# Exploring a nanobody's interface with Tritrichomonas cathepsin L1

The surface this nanobody covers on cathepsin L1, a cysteine protease from Tritrichomonas, centres on a helix with exposed hydrophobic side chains. Acidic residues cluster beside it, and the site extends across a strand to a stretch carrying lysine and arginine.

Target sequence: MTRAEYKSILGAKPRIQKNDDSLKKRNFHSQLKDIPESLDWREKGIVNGVRDQGNCGSCWAFSAVCAQEGQWARTKGELLSLSVQNLLDCDDDSEGCGGGWPFSGIFHVISEQNGEWMLENDYPYTSHSSNQCYFDASKGVSKTTKIVQLPINEEKILAACAEYGVISCCIDSSPIDFMYYSEGIFDTDQCNAWELDHAVNIVGYGAEAGTKYWIVRNSWGPKWGENGYIRMIRGTGICGIDMDSLYPVVE

Starting nanobody: EVQLVESGGGVVQPGGSLRLSCAASGFNQGDNHESWVRQAPGKGPEWVSSIKDLLNKKMYADSVKGRFTISRDNSKNTLYLQMNSLRPEDTALYYCAKDHYSFFYPRRSSQGTLVTVSS

Structure prediction before any mutation:
């Protein structure tokens, strides 16, 4: 894969600015008495098998879908497989395979789809942008009522993950070390936290031999990394992982 | 940079009406959509309504459907929210937004307009 081909699949659009006062107003307060030292939501039945975005900058839509699947499963006890193509075709505030952001996809569902999503089987992924939206309200499933945007604070993000499950986030994945990641706890000094370009999901956290990490779900298929996942060092804001995180609310 | 100024809030009894305005100034080419968001004391922000004027689309949260109407006056570059049949749970600081990424949290230049519904 060339560097140009690699860049074409990095589909998160940066909107974070250093002087944006609204970022300081984000907050999160956990209701949990005891937050576990480690947690892996994959073991709790709220995360589907790893998917592959293919040759399309649709990571923003995969990240949004994964977060909703997790929130629905944790809250309602049913793990759905939701349509990425629904967001890719229908969120006209994003740019399809040219990129977008998870917030926009979820907000499209809230504001234009009455909070309802579509099943993957009813609206399958094609890895191409369409110029038509095929959302069918008679087949709407699941429900999202709100979005919570989390503060730039790994301890509060960890608390949100422990309490609410799967978190959508963005990272700087431009370092070649990320592209060729195969195993272990990823730690690099080559990221720029202000140049986010890829959307992923936090599905848990842990520690190994005293080194803390995030369990991060990618959308490049199960042969990349650790069965489609990357463990990223926790506590340093690596690659901007804490800069743009959120979860959809299921009530 | 777009500057947004909200107005029209106040104190009103349940069942009353208010009309909020959001005047925009500065660069404002190619608007995609505009929104009203509210924040009650001690709670997180809540989306209320959006308009995509060029697509002739108006969208409302379930909690306000049938009571609130969003509109836009393009000649004045002003967004409106007509609020009828107000309830105590509508009490909040109301903001307008043009950046759907960050519109749940007010920008520095936006003060919001306070709506208090009480008897």
């Amino acid at each position: 894969m060339t560097r140009a081909e690699y860049k074409s699949i990095l589909g998160a659009k940066p909107r974070i600015q250093k002087n944006d006062d609204s970022l300081k107003k984000r907050n999160f307060h956990s209701q949990l008495k005891d937050i576990p030292e480690s947690l892996d939501w994959r073991e709790k039945g709220i995360v589907n098998g790893v998917r592959d975005q293919g040759n399309c900058g649709s990571c923003w839509a995969f990240s949004a879908v994964c977060a909703q699947e997790g929130q629905w499963a944790r809250t309602k006890g049913e793990l759905l497989s939701l349509s990425v193509q629904n967001l890719l075709d229908c969120d006209d505030d994003s740019e399809g395979c040219g990129g977008g952001w998870p917030f926009s996809g979820i907000f499209h569902v809230i504001s234009e789809q009455n909070g309802e999503w579509m099943l993957e089987n009813d609206y399958p992924y094609t890895s191409h942008s369409s110029n038509q939206c095929y959302f069918d309200a008679s087949k709407g499933v699941s429900k999202t009522t709100k979005i919570v945007q989390l503060p730039i604070n790994e301890e509060k993000i960890l608390a949100a993950c422990a309490e609410y499950g799967v978190i959508s986030c963005c990272i700087d994945s431009s370092p070649i070390d990320f592209m060729y990641y195969s195993e272990g706890i990823f730690d690099t000094d080559q990221c720029n936290a202000w140049e986010l370009d890829h959307a992923v999901n936090i599905v848990g956290y842990g520690a190994e031999a005293g080194t803390k990490y995030w369990i991060v779900r990618n959308s490049w298929g199960p042969k990349w990394g650790e069965n489609g996942y990357i463990r990223m060092i926790r506590g340093t804001g690596i690659c901007g992982i804490d800069m743009d995180s959120l979860y959809p609310v299921v009530e | 940079e777009v500057q947004l100024v909200e107005s029209g809030g106040g104190v009103v009894q349940p069942g009353g009406s208010l009309r909020l305005s959001c005047a925009a100034s500065g660069f404002n080419q190619g608007d995609n959509h505009e929104s009203w968001v509210r924040q009650a004391p001690g709670k997180g922000p809540e989306w209320v309504s959006s308009i995509k004027d060029l697509l002739n689309k108006k969208m409302y949260a379930d909690s306000v459907k049938g009571r609130f109407t969003i509109s836009r006056d393009n000649s004045k570059n002003t967004l409106y929210l007509q609020m009828n049949s107000l309830r105590p749970e509508d009490t909040a600081l109301y903001y307008c937004a043009k950046d759907h990424y960050s519109f749940f949290y007010p920008r520095r230049s936006s003060q919001g307009t306070l709506v208090t519904v009480s008897s």

Residues are numbered sequentially along each chain, not by an antibody scheme. Every structure and change in binding here is computed rather than measured. Each variant adds substitutions to the incumbent, the best design so far.

## L55D and F103Y

Binder L55, in the CDR2 loop, only grazes target D92. Binder F103, in CDR3, rests against the target's own F103 and F107 on the central helix.

This variant is predicted to bind far less avidly than the incumbent. It has no reliable pose, so its contacts are unknown. Plausibly, the aspartate repels target D92, or the tyrosine's hydroxyl is costly to bury against hydrophobic rings.

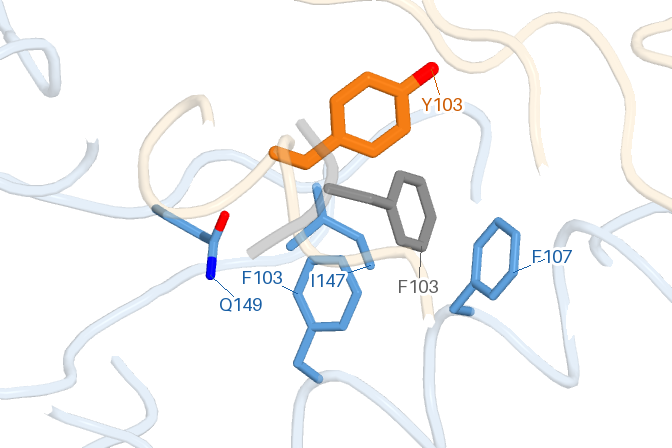
F103Y overlaid on the earlier pose, with the old side chain gray, the new one orange and target F103, F107, I147 and Q149 blue. These views use one predicted model apiece and draw its polar contacts as dashes; a bond that most other predictions lack is treated as absent in the text.

## K52R and M59H

In the binder's CDR2, K52 forms salt bridges with target D92, D93 and E112, while M59 lies against target S111 and E112.

Given these substitutions, predicted binding drops sharply, and no dependable complex emerges. Arginine preserves the positive charge, so suspicion falls more on replacing flexible methionine with a polar ring, though neither change is tested alone.

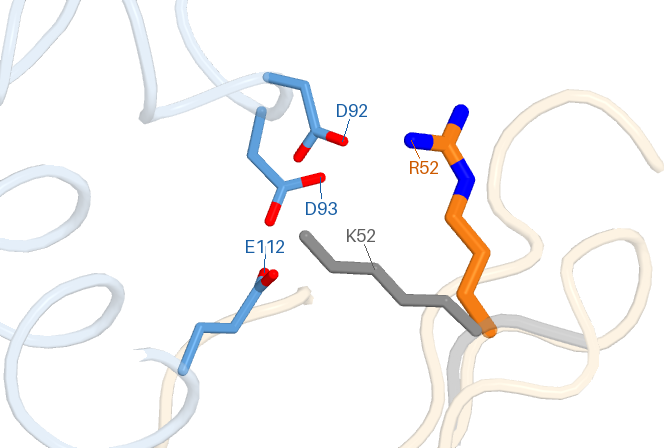
K52R overlaid on the earlier pose beside target D92, D93 and E112.

## H100E and Y101G

Binder H100, in CDR3, touches target D93, W101 and S104. Its neighbour Y101 leans on target R15, I16 and D244, hydrogen bonding to D244 and, through its backbone, to target Q149.

Following these substitutions, modelled binding is greatly reduced, with no trustworthy placement. Glutamate may repel target D93, while glycine removes an aromatic ring and probably loosens the loop.

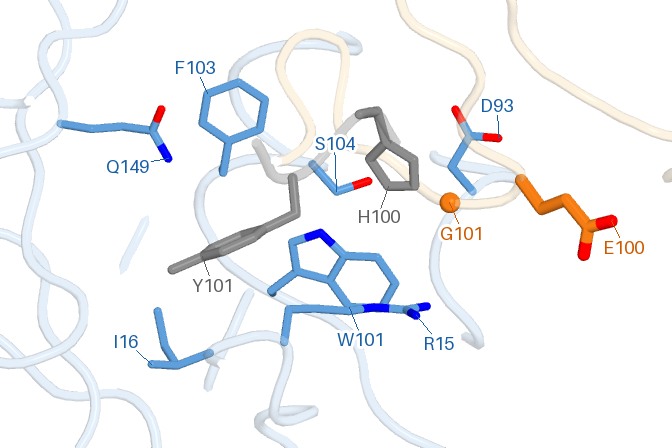
H100E and Y101G overlaid on the earlier pose near target R15, D93, W101 and Q149.

## K57R and H100Y

Binder K57, in CDR2, pairs its charge with target E112, and binder H100 sits against target D93, W101 and S104.

The variant is expected to bind much more weakly than the incumbent. Its pose is uncertain, and the old contacts offer no clear explanation. A charge and a ring are both retained, so the larger side chains may simply fit poorly.

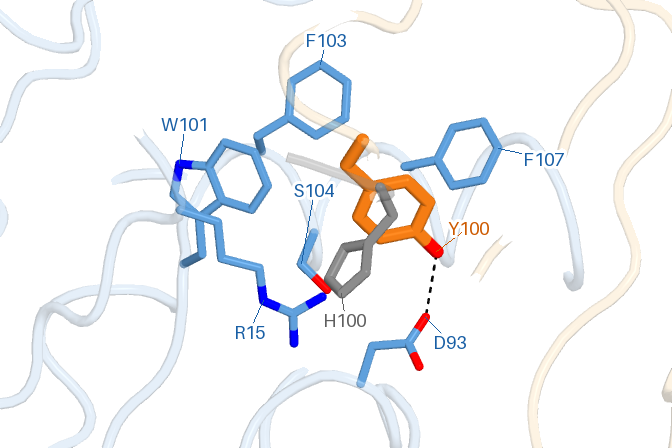
H100Y among target D93, W101, F103, S104 and F107.

## Y101G and F103K

Binder Y101 reaches target R15, I16, Q149 and D244, while binder F103 covers target F103 and F107.

With this pair, computed binding falls steeply, and the nanobody cannot be placed with confidence. CDR3 loses two rings at once, and lysine would probably pay a heavy price for shedding water beside the target's phenylalanines.

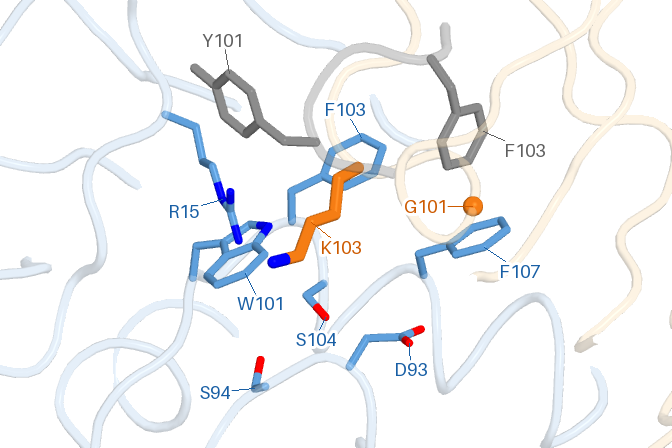
Y101G and F103K overlaid on the earlier pose near target R15, W101, F103 and F107.

## N32L and Y105R

Binder N32, in CDR1, makes no consistent contact with the target. Binder Y105, in CDR3, nestles among target S22, K25, R26 and Q149.

After these substitutions, predicted binding is severely weakened, leaving no credible pose. Arginine may be repelled by target K25 and R26. An indirect effect of N32L on loop shape is also possible.

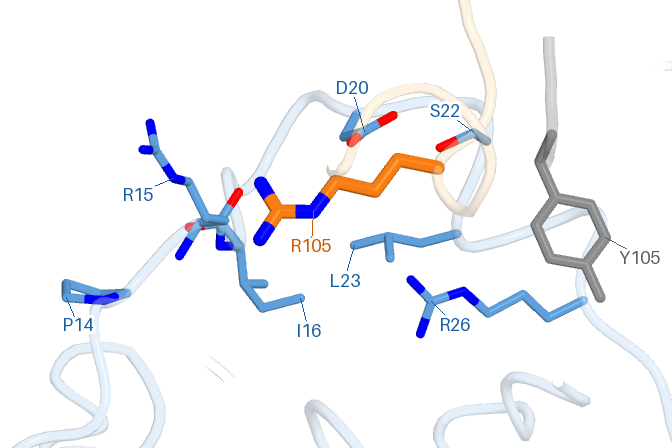
Y105R overlaid on the earlier pose near target R15, S22 and R26.

## K57Q and P106V

Binder K57 makes a salt bridge to target E112, and binder P106, in CDR3, rests on target K25.

This variant is predicted to hold the target far less tightly than the incumbent, and its contacts cannot be assigned. Glutamine cannot form a salt bridge, and valine lacks the ring with which proline restrains the backbone. Either loss could matter.

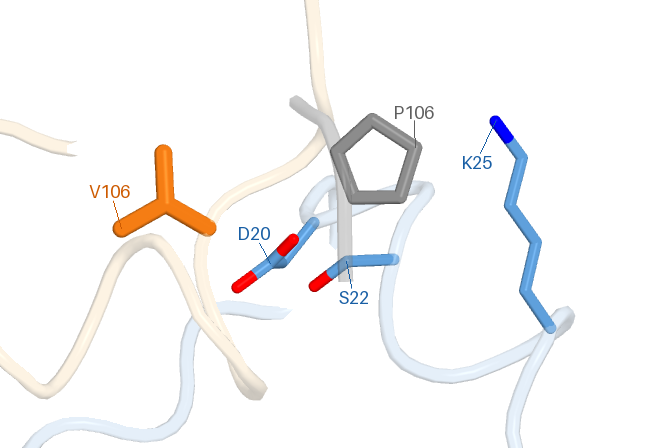
P106V overlaid on the earlier pose beside target D20, S22 and K25.

## K52N and P106N

Binder K52 engages the target's acidic cluster of D92, D93 and E112. Across the site, binder P106 meets target K25.

Given asparagine at both positions, modelled binding drops a long way, without a settled pose. A short, neutral amide is probably a poor replacement for lysine among carboxylates, and CDR3 may also become more flexible.

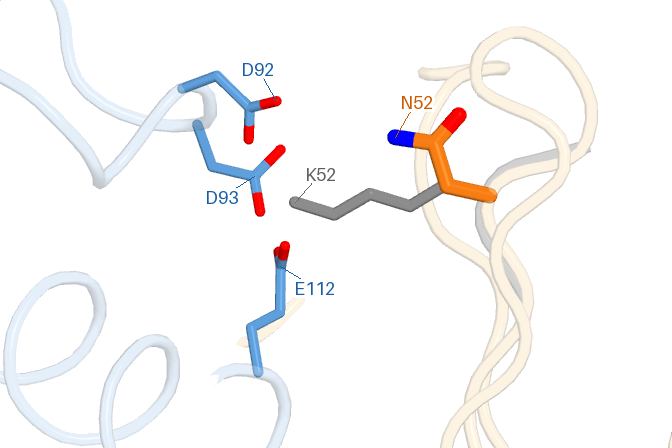
K52N overlaid on the earlier pose facing target D92, D93 and E112.

## F103I and R108E

Binder F103 contacts target F103 and F107, while binder R108, at the end of CDR3, lies against target D21.

Following these substitutions, predicted binding is enhanced, and both are carried forward in a new incumbent.

Binder I103 keeps the contact with target F107, and binder H100 now reaches target F103. Binder E108 touches target D21 and makes a backbone hydrogen bond to it, although this puts like charges close together. Elsewhere, binder W47 loses contact with target I110, and binder D62 loses its salt bridge to target K143.

Unlike tyrosine or lysine, isoleucine keeps binder position 103 wholly nonpolar, which may suit the helix. Still, these mixed changes do not fully explain the gain, and neither substitution can take the credit alone.

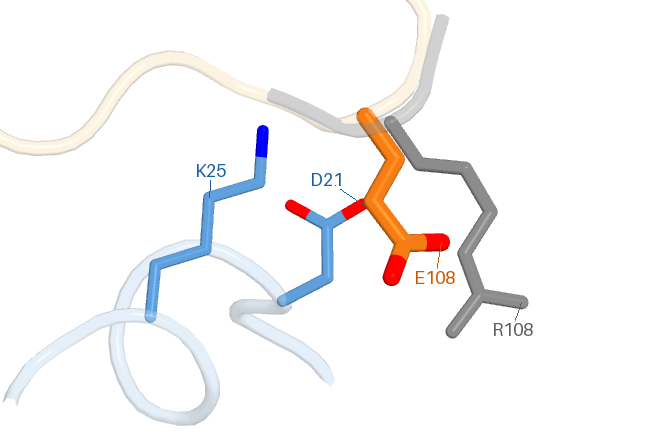
R108E beside target D21 and K25, with the old binder overlaid on the new pose.

## K52T and Y101G

In the incumbent, binder K52 still bridges to target D92, D93 and E112. Binder Y101 now rests on target R15 and W101 and hydrogen bonds to target D244.

The variant is expected to bind far less avidly than the incumbent, and no reliable arrangement is found. Y101G has now fared badly with three different partners, suggesting that the tyrosine matters, though losing the lysine's charge could also be responsible here.

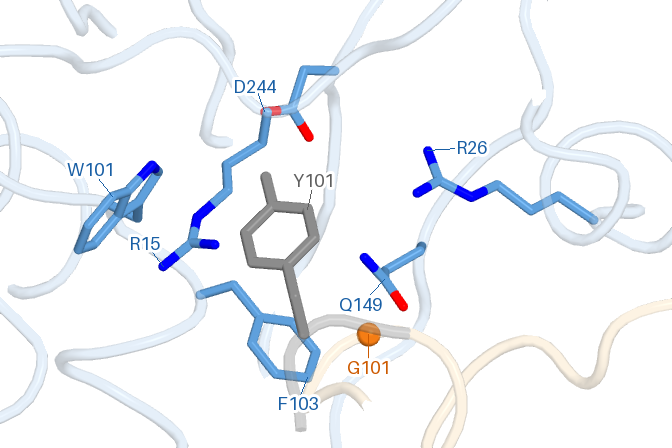
Y101G overlaid on the earlier pose near target R15, W101, Q149 and D244.

## K52R and Y105L

Binder K52 pairs with target D92, D93 and E112. Binder Y105 lies against target K25, R26 and Q149 and hydrogen bonds to the backbone of Q149.

With these substitutions, predicted binding rises. The variant becomes the incumbent, adding both to F103I and R108E.

Binder R52 keeps the salt bridges to target D92 and D93 but not E112. Binder L105 fits among target S22, K25, R26 and Q149 without the tyrosine's hydrogen bond. Binder H33, W47 and D62 gain packing against target D93, I110 and N114, respectively. Binder E108 loses both its hydrogen bond to target D21 and the unfavourable closeness of their charges.

Leucine may suit the aliphatic stems of the target's basic side chains, while arginine's broad charged group may suit the adjacent aspartates. Their shares cannot be separated, but the result strengthens the suspicion that M59H was the problem in the earlier K52R variant.

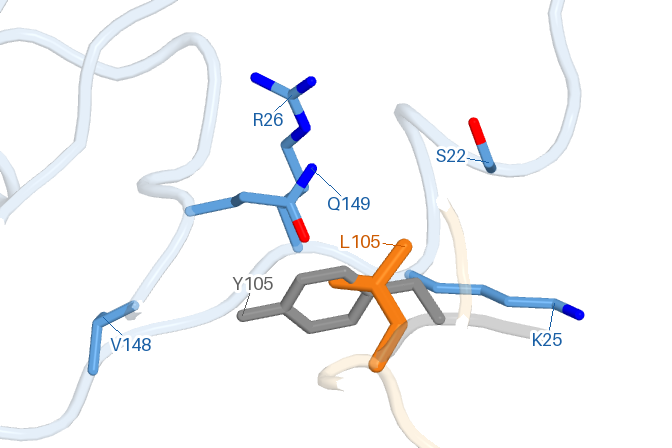
Y105L among target S22, K25, R26, V148 and Q149.

## S50N and P106N

Binder S50, at the start of CDR2, just brushes target F107, and binder P106 still touches target K25.

After this change, computed binding is greatly diminished, with no convincing pose. A larger polar residue may crowd target F107, or the loss of proline may unsettle CDR3.

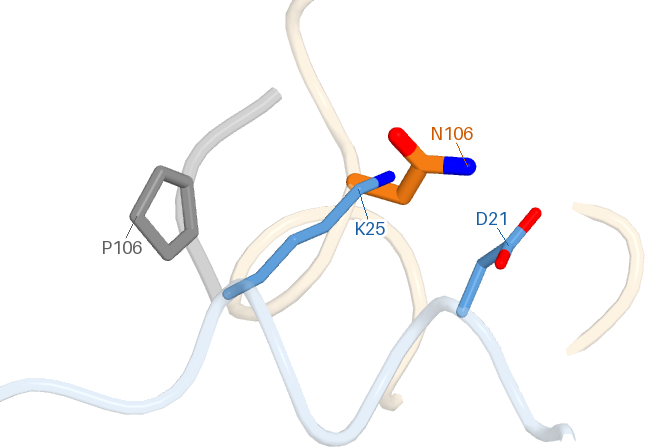
P106N overlaid on the earlier pose beside target D21 and K25.

## R52E and K57E

Binder R52 forms salt bridges with target D92 and D93, and binder K57 with target D92 and E112.

This variant is predicted to bind much less avidly than the incumbent. Although its contacts are unresolved, electrostatics offers a likely reason: reversing both charges would turn attraction to the acidic cluster into repulsion.

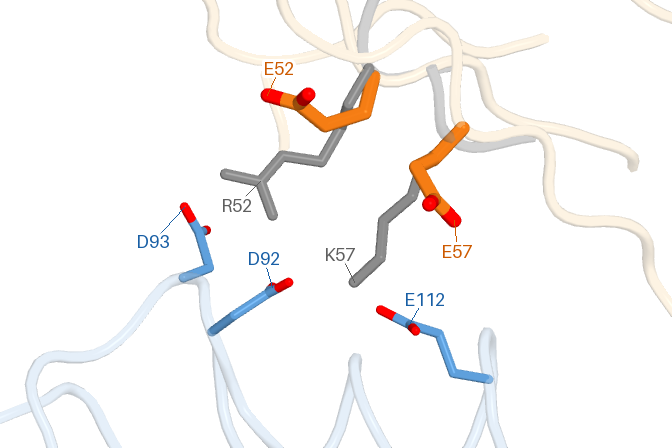
R52E and K57E overlaid on the earlier pose facing target D92, D93 and E112.

## F104I and P106I

Binder F104, in CDR3, spans target F103, F107 and I110 on the helix and K146 and I147 on the strand. Binder P106 abuts target K25.

Given the two isoleucines, modelled binding falls sharply, and the placement becomes unreliable. Hydrophobicity alone appears insufficient, since isoleucine has neither phenylalanine's reach nor proline's backbone constraint.

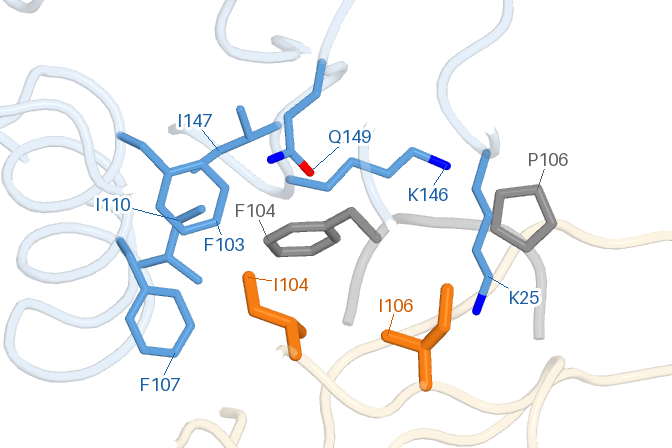
F104I and P106I overlaid on the earlier pose near target K25, F103, F107, I110 and I147.

## R52H and H100I

Binder R52 pairs with target D92 and D93, while binder H100 now lies against target F103 and F107.

Following these substitutions, expected binding is heavily reduced, with no dependable structure to inspect. Histidine is shorter than arginine and mostly uncharged at neutral pH, so the salt bridges probably suffer. Branched isoleucine may also fit poorly where a flat ring sits in the incumbent.

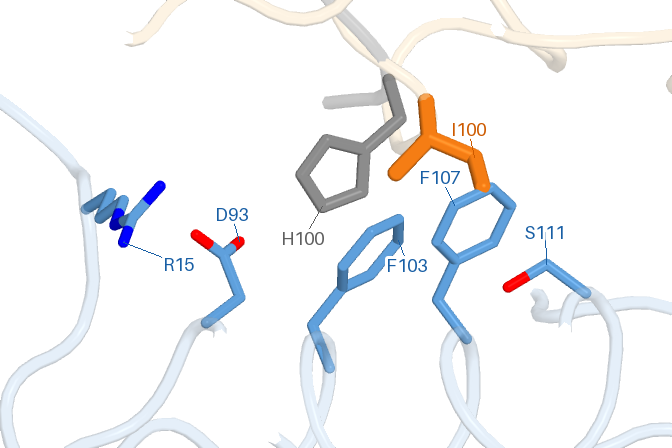
H100I overlaid on the earlier pose near target D93, F103 and F107.

## L105H and P106N

Binder L105 sits among target S22, K25, R26 and Q149, with binder P106 alongside on target K25.

The variant is predicted to bind far more weakly than the incumbent and has no well-defined pose. Two polar replacements may spoil the packing here. Every variant lacking P106 fares badly, which implicates the proline without isolating it.

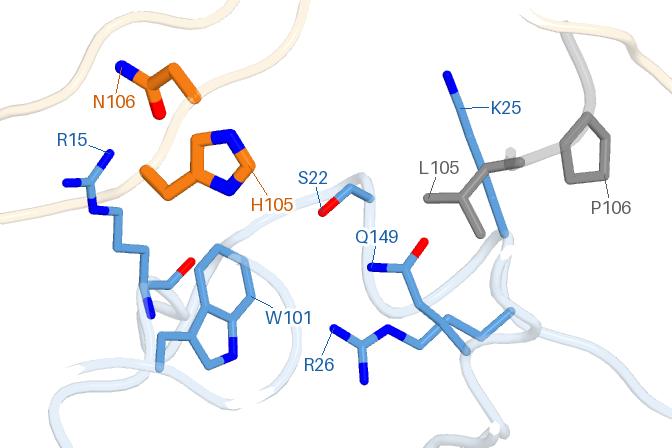
L105H and P106N overlaid on the earlier pose near target S22, K25, R26 and Q149.

## K52R, F103I, Y105L and R108E together

The best design carries these four substitutions. It is predicted to bind far better than the starting nanobody, and its interface is modelled with confidence.

Final nanobody: EVQLVESGGGVVQPGGSLRLSCAASGFNQGDNHESWVRQAPGKGPEWVSSIRDLLNKKMYADSVKGRFTISRDNSKNTLYLQMNSLRPEDTALYYCAKDHYSIFLPRESSQGTLVTVSS

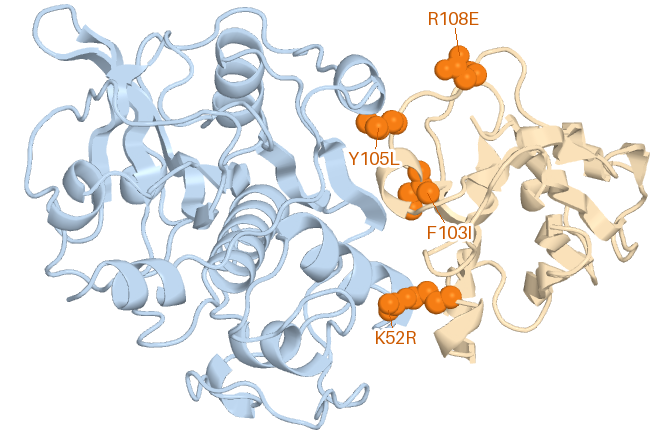
The whole final complex, with the target pale blue, the binder pale orange and the side chains that differ from the start as orange spheres.

## What this target wants from a binder

Because substitutions always come in pairs here, preferences at single positions are inferences. Over the target's central helix, the predictions favor a largely nonpolar cover: binder W47, I103 and the wide-reaching ring of F104, flanked by H33, M59 and H100. Opposite target D92, D93 and E112, they favor long, positively charged side chains at binder positions 52 and 57.

Toward target R15, K25, R26 and Q149, the favored binder has aromatic Y101, aliphatic L105 and rigid P106, with E108 forming a salt bridge to target K25 in the final model.

On the binder, the predictions argue against neutral or acidic residues at 52 and 57, polar or charged groups at 103 and 105, glycine at 101, and replacing H100 or P106.